A minibinder against an Arthrobacter HPt domain-containing protein

The binder covered a mostly helical surface of an HPt domain-containing protein from Arthrobacter. Phenylalanine, methionine and valine side chains made much of this surface nonpolar, with charged residues and a short proline-containing loop alongside them.

Target sequence: MAAHDLPPLLDLTQLWAMESDFPSPEPVHRFVEDFILIWNDRLMRLRSALADGDHPTAVNVLLGIKVSSVMIGAKQLRYVAGNIEAELRGGTAEVTESLLDALAECGTQTIHQLSREYLHRTSLYG

Starting binder sequence: MKKEFKDEEELLKEFEKVFKKEFKKAKEELSDKEIENALKEDSDLFKFVERFLEIIKKEKKKKKA

In silico complex, binder last:
């Protein structure tokens, strides 16, 4: 069921399209590096907000994750973040640990794929 | 001249110009309201977008020269 409904982890065509507007891949690489660098802080802010019952802050963090994920083509991370956002807005008092763990794992996988499949591969072959 | 943007409104204005051109596909998935709220409420996202716009501006200047 989940596999049929899940988007791909990462859609690199968006990053490649952005690269075509510049004389080198370096601007887009910096953009991606910045996303990677802030991810753990964003996740920690989300976890803290939920632990404190601060749902408005949690929704704001999730919205930021969603926007930045769309910007880099992180389709699955955007999807998972959106699911948690909908749960919080729907009045569900508690986001399950399994949803948070899914978001954290998706973020880790996304960052690893960006590093290994985009930054490393582009740097080596560019 | 590290910070070229004074507030969220100015950043959003510049972001919309770049976003329309560079992020055409992403705009199909995001509403203007979602982007505005995120930039207003998430300082990490604001800095993320700001740094990207600075990089784009710098690179487009080189291209025009």
């Amino acid at each position: 069921m989940a596999a049929h409904d899940l988007p791909p982890l990462l859609d690199l065509t968006q990053l490649w399209a952005m690269e075509s507007d510049f004389p080198s891949p370096e601007p887009v690489h910096r953009f991606v590096e910045d996303f990677i660098l802030i991810w753990n802080d964003r996740l920690m802010r989300l976890r803290s907000a939920l632990a404190d019952g601060d749902h408005p802050t949690a929704v704001n963090v999730l919205l930021g994750i969603k926007v930045s994920s769309v910007m880099i083509g992180a389709k699955q991370l955007r999807y998972v973040a959106g699911n948690i956002e909908a749960e919080l807005r729907g009045g569900t008092a508690e986001v399950t640990e399994s949803l948070l763990d899914a978001l954290a794992e998706c973020g880790t996988q996304t960052i690893h794929q960006l590093s290994r499949e985009y930054l490393h591969r582009t740097s080596l072959y560019g | 001249m590290k910070k070229e943007f004074k507030d969220e409104e100015e950043l959003l204005k510049e972001f919309e110009k770049v976003f329309k051109k560079e992020f055409k596909k992403a705009k199909e998935e995001l509403s203007d309201k979602e982007i505005e709220n995120a930039l207003k409420e998430d300082s990490d996202l604001f800095k993320f977008v700001e740094r990207f716009l600075e990089i784009i501006k710098k690179e487009k200047k080189k291209k025009k020269a």

The starting design was a 65-residue minibinder with three helices. Its first helix lay against target Met18, Val70 and Met71, and its second against target Asn60, Leu63 and Lys66. The third ran from target Arg45 past Phe31 to the loop at Phe22. All structures and binding effects described here were computed, so however plausible, they remain unmeasured predictions. Each candidate was made by changing the incumbent, the best design up to that point, and was compared with it.

1. D42A and E59I replaced two acidic binder residues. Asp42, in the loop before the third helix, had formed salt bridges with target Arg42 and Arg45, while Glu59, on that helix, had rested against target Phe22 and Pro27. Predicted affinity was far lower than for the starting design, and the candidate could not be placed reliably on the target. Losing the charge that paired with both arginines was a plausible cause, though the two changes were not separated.

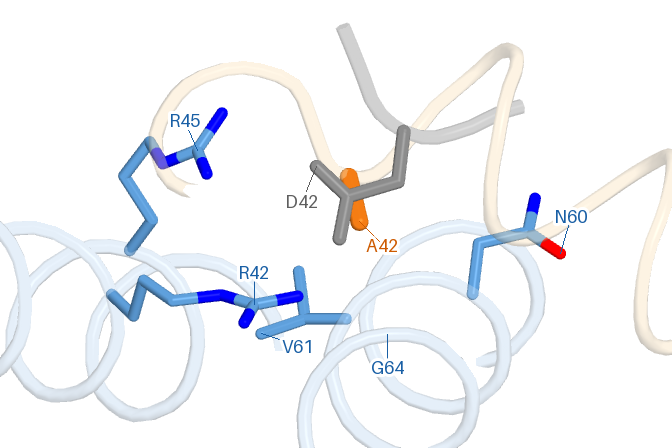
D42A with target Arg42, Arg45 and Asn60, showing the old side chain in gray, the new one in orange and target residues in blue. Here and below, any dashes link polar atoms that lie close in one sampled model; the text counts only contacts that most of the models share.

2. F15V shrank a first-helix residue that had touched target Met71, and A38L enlarged a second-helix residue that had touched target Leu63. The candidate underperformed the incumbent in silico by a wide margin. No dependable model of the complex emerged. Valine may have left a hollow, or leucine may have crowded a place where the helices came close.

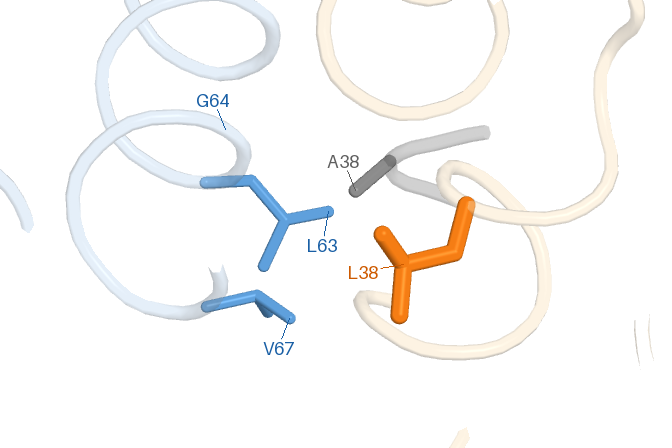
A38L near target Leu63, Gly64 and Val67.

3. F5G changed a binder loop residue with no consistent target contact. It came with I55D on the third helix, where isoleucine had lain against target Pro27 and Arg30. Predicted affinity was higher, and both changes passed into the new incumbent. Binder Asp55 kept the contact with target Pro27 and added a salt bridge to Arg30, while binder Gly5 stayed out of the interface. Binder Glu59 also gained a hydrogen bond to target Ser24, and binder Lys63 reached target Pro23. Giving the arginine an acidic partner seemed the likeliest benefit, although F5G may have contributed.

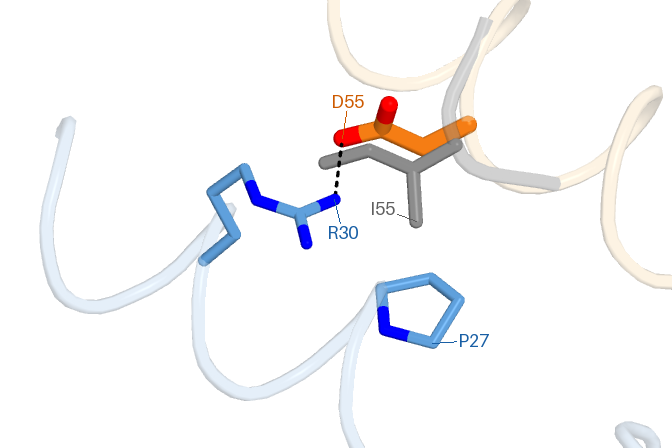
I55D beside target Pro27 and Arg30.

4. F52H and K63Q both fell on the third helix, where Phe52 had contacted target Phe31 and Met71, and Lys63 had contacted target Pro23. The result was a much lower predicted affinity, with no trustworthy binding geometry. Histidine is smaller and more polar than phenylalanine, so it probably suited this nonpolar patch poorly, but the share owed to K63Q was unknown.

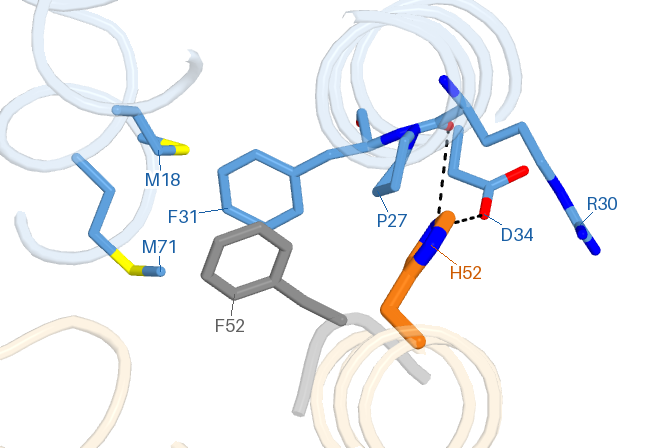
F52H among target Met18, Phe31 and Met71.

5. L30F and D44Y introduced two aromatic rings. Binder Leu30, in the loop after the first helix, had touched target Lys66, Val67 and Val70, and binder Asp44 had formed a salt bridge with target Arg45. This candidate underperformed in silico. The phenylalanine kept the leucine's partners and added target Leu63, while the tyrosine lay against target Ile38 and Asp41. The bridge to target Arg45 from this position was gone, as was one between binder Glu34 and target Lys66. The added packing may not have repaid the lost charge pairs.

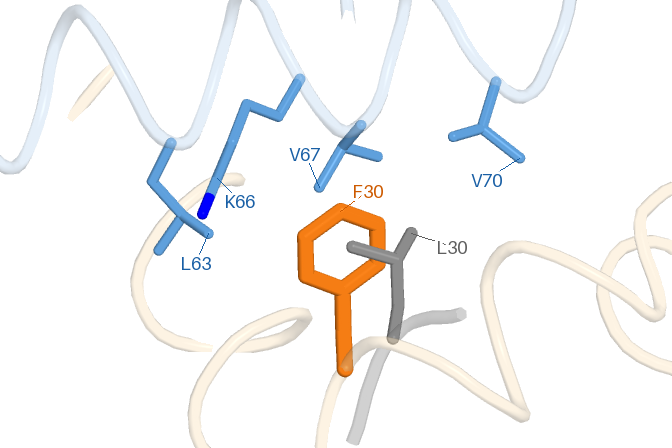
L30F with target Leu63, Lys66, Val67 and Val70.

6. E29L and R51Q neutralized two binder charges. Glu29 had both leaned on and paired with target Arg78, and Arg51 had paired with target Asp34. Predicted affinity came out lower than the incumbent's. The leucine still touched target Arg78 and the glutamine met target Arg30, but neither could form a salt bridge. Contact alone appeared not to replace complementary charge at one or both sites.

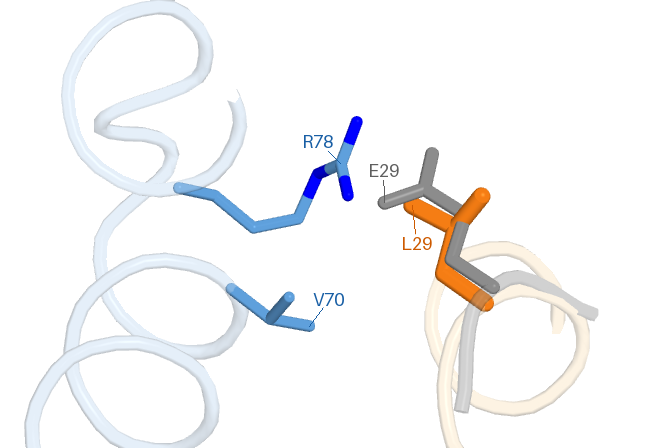
E29L next to target Val70 and Arg78.

7. I35K changed a second-helix residue that had only grazed target Val67, and D42Y replaced the aspartate that had bridged target Arg42 and Arg45. In silico, the candidate underperformed severely. Its placement was too uncertain for new contacts to be read. As in candidate 1, loss of binder Asp42 was a reasonable suspect, although a lysine near the nonpolar target Val67 could also have been costly.

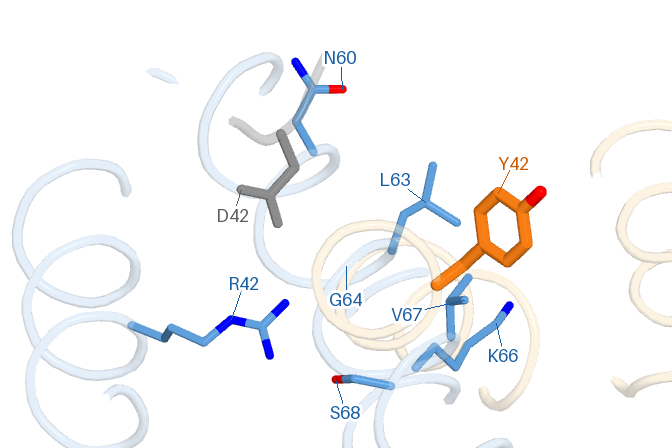
D42Y, overlaid on the earlier design's pose, with target Arg42, Asn60, Gly64 and Val67.

8. E22V, F23M and L45A were made together. Binder Glu22 had sat against the like-charged target Asp21, and binder Phe23 had touched target Gln14, Met18 and Met71. On the third helix, binder Leu45 had covered target Gly64 and Val67. Predicted affinity was lower, and the binder shifted on the target. The valine reached target Met71, the methionine found no steady partner, and the alanine kept only target Val67. New salt bridges formed, but binder Asp42 lost its bridge to target Arg42. Reduced packing at binder positions 23 and 45 may have outweighed any relief of charge repulsion.

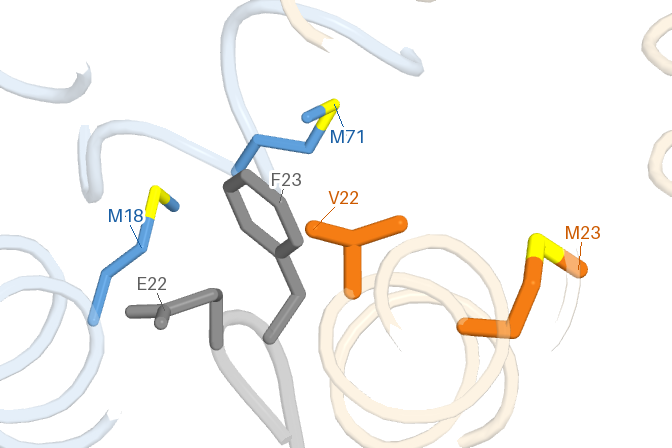
E22V and F23M with target Met18 and Met71, the old binder overlaid on the new pose.

9. L45R and I56T put polar side chains on the third helix, where Leu45 had contacted target Gly64 and Val67, and Ile56 had contacted target Phe22. Predicted affinity was far lower, and modelling gave no reliable complex. Burying a long, charged arginine against an uncharged part of the target helix was probably unfavorable, and threonine offered the target's phenylalanine less nonpolar surface.

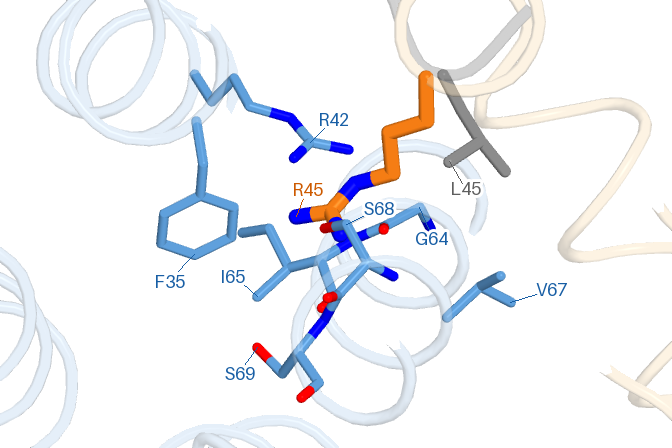
L45R, overlaid on the earlier design's pose, with target Phe35, Arg42, Gly64 and Val67.

10. L30V and D42P altered both loops between the binder's helices. Leu30 had rested on target Lys66, Val67 and Val70, and Asp42 had paired with target Arg42 and Arg45. The candidate greatly underperformed the incumbent in silico. Valine retained only target Lys66, proline made no lasting contact, and binder Phe23 lost target Gln14 and Met18. All three candidates that replaced binder Asp42 had thus fared very poorly, which suggested that its charge mattered, though each carried a second change.

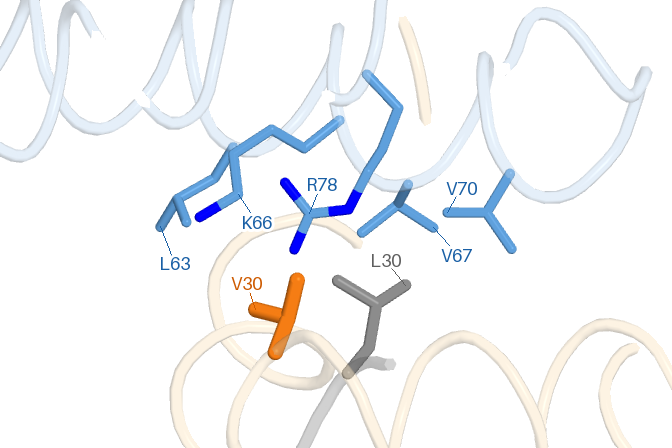
L30V near target Lys66, Val67 and Val70.

11. E41K reversed the charge of a second-helix residue that had touched target Asn60, and L45M replaced the leucine lying on target Gly64 and Val67. This pair outperformed the incumbent in silico and was carried forward. The lysine still touched target Asn60 and the methionine lay on target Val67, which binder Ala38 now reached too. These small differences did not clearly explain the gain. Flexible, nonpolar methionine may have let the helices settle together, or the new charge may have helped.

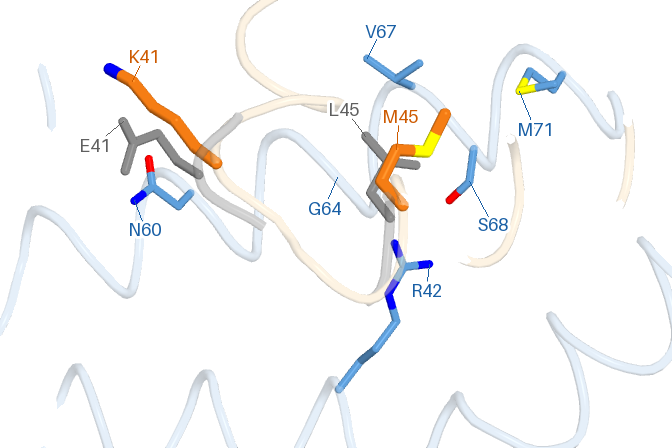
L45M and E41K with target Asn60, Gly64, Val67 and Ser68.

12. K20N changed a first-helix residue with no regular target partner, and L30F again replaced the leucine on target Lys66, Val67 and Val70. Predicted affinity was essentially unchanged, so the incumbent stayed. The phenylalanine added target Leu63, and binder Ile35 gained contact with target Val67. However, binder Glu29 and Glu34 lost their salt bridges to target Lys75 and Lys66, respectively. The gains and losses may have roughly cancelled.

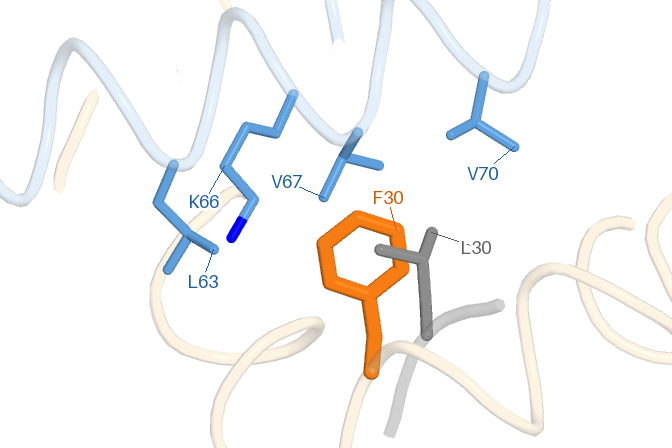
L30F beside target Leu63, Lys66, Val67 and Val70.

13. L30F was next paired with K41E. Binder Leu30 had touched target Lys66, Val67 and Val70, and binder Lys41 had touched target Asn60. The combination had lower predicted affinity. The ring again added target Leu63, the glutamate kept target Asn60, and binder Glu29 lost its bridge to target Lys75. Since L30F had been neutral alongside K20N, the comparison pointed to a preference for lysine over glutamate at binder position 41, which that residue's contacts did not explain.

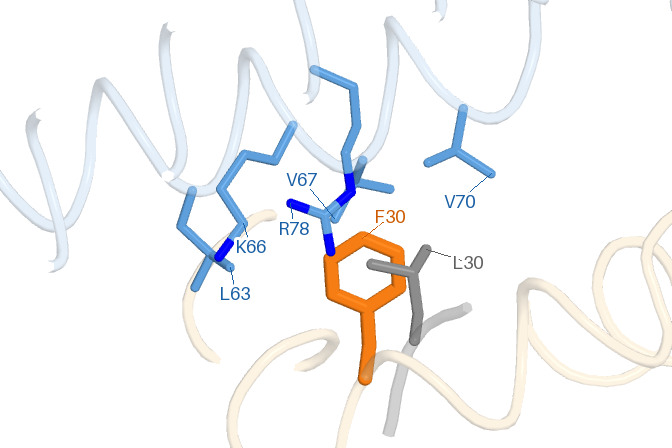
L30F with target Leu63, Lys66, Val67, Val70 and Arg78.

14. F23P replaced the first-helix ring that had touched target Gln14, Met18 and Met71. E59N replaced a glutamate that had contacted target Pro23 and Pro27 and hydrogen-bonded to Ser24. The candidate underperformed in silico. The proline had no stable target contact, whereas the asparagine kept target Ser24 and Pro27. Losing the ring, together with proline's tendency to disrupt helices, offered one explanation, and losing the charge at binder position 59 offered another.

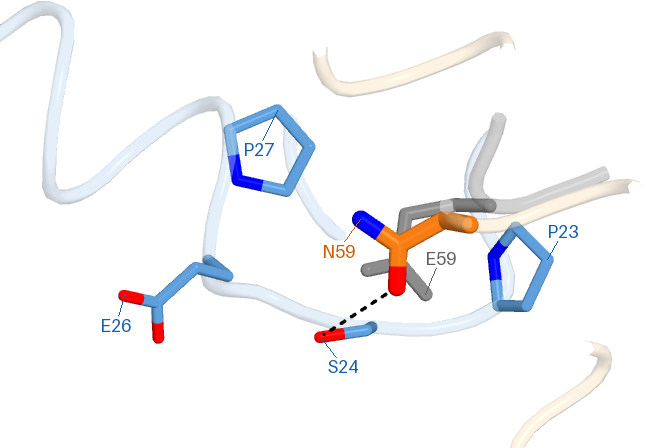
E59N near target Pro23, Ser24 and Pro27.

15. E22V, L30F and F48L changed three separate parts of the binder. Glu22 had hydrogen-bonded to target Gln14 through backbone while lying against the like-charged target Asp21. Leu30 had touched target Lys66, Val67 and Val70, and binder Phe48 had touched target Phe31, Asp34, Phe35 and Ile38. Predicted affinity was higher, and this candidate became the incumbent. Binder Phe30 and Leu48 kept their predecessors' partners, and the valine only brushed target Met18, Phe22 and Met71. Binder Lys21 now met target Asp21 and Phe22 and hydrogen-bonded to the aspartate's backbone, while binder Phe15 and Phe19 left target Met71. Removing an acid from beside target Asp21 may have helped, this time without the packing losses of candidate 8, but no single change could be credited.

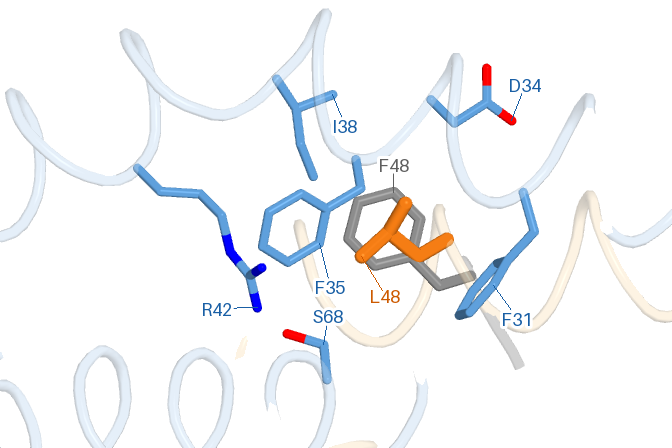
F48L among target Phe31, Asp34, Phe35 and Ile38.

16. F23L, K41E and E59A were combined. Binder Phe23 had touched target Met71, binder Lys41 had touched target Asn60, and binder Glu59 had lain on target Pro27 while pairing with Arg30. The candidate underperformed the incumbent in silico. The leucine and the new glutamate kept their predecessors' partners, but the alanine only skimmed target Pro23, Ser24 and Pro27. The lost salt bridge was a likely cost, as was K41E in light of candidate 13, and F23L could not be judged separately.

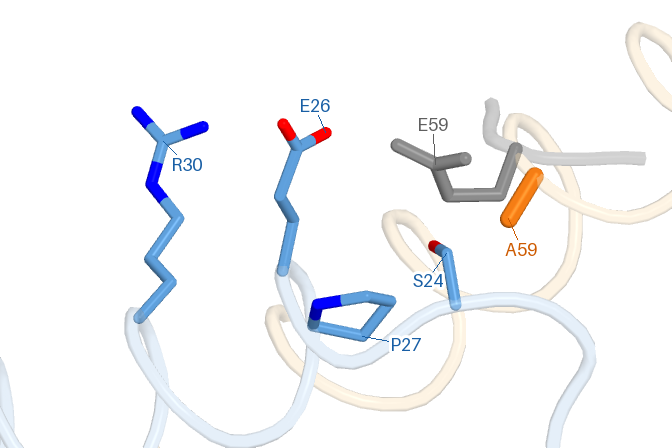
E59A with target Ser24, Glu26, Pro27 and Arg30.

The best design overall was candidate 15, whose predicted affinity was far higher than that of the starting design and whose interface was modelled with confidence. It carried F5G, E22V, L30F, E41K, L45M, F48L and I55D.

Final binder sequence: MKKEGKDEEELLKEFEKVFKKVFKKAKEEFSDKEIENALKKDSDMFKLVERFLEDIKKEKKKKKA

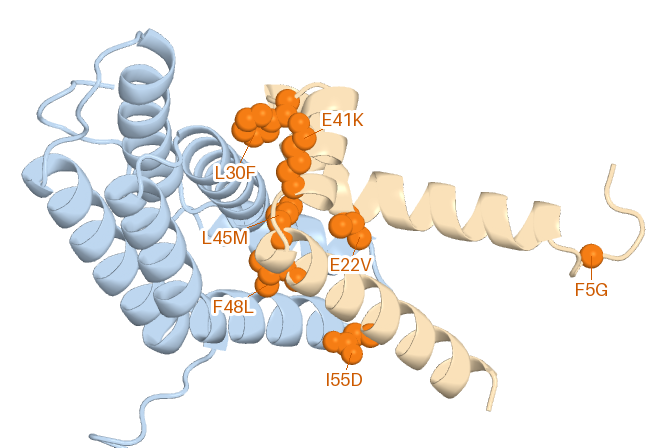
The final complex, with the target in pale blue, the binder in pale orange and side chains that differ from the start as orange spheres.

The predictions favored a nonpolar center, supplied mostly by the binder's third helix. Binder Phe52 lay on the patch around target Met18, Phe22 and Phe31, with binder Ile56 beside it. Binder Leu48 covered target Phe31, Phe35 and Ile38, so that position did not need a ring. Position 45 suited a sizeable uncharged side chain, methionine or leucine, over target Gly64 and Val67. Elsewhere, the predictions favored phenylalanine at binder position 23, against target Met71, and leucine or phenylalanine at position 30, against target Val67 and Val70.

Around that center, they favored charges complementary to the target's, especially acids facing its arginines. Binder Asp42 and Asp44 met target Arg42 and Arg45, binder Asp55 and Glu59 met target Arg30, and binder Glu29 met target Arg78. Binder Arg51 paired with target Asp34. The best design also had lysine rather than glutamate at position 41, and it approached target Asp21 with lysines, having lost the acid at position 22.

The predictions disfavored candidates that replaced binder Asp42, neutralized the other salt bridges, or put polar side chains at positions 45, 52 and 56. The same held for those that enlarged binder Ala38, replaced Phe23, or cut positions 15, 30 or 45 down to valine or alanine. Because the changes always came in groups, this overall pattern was better supported than the preference at any single position.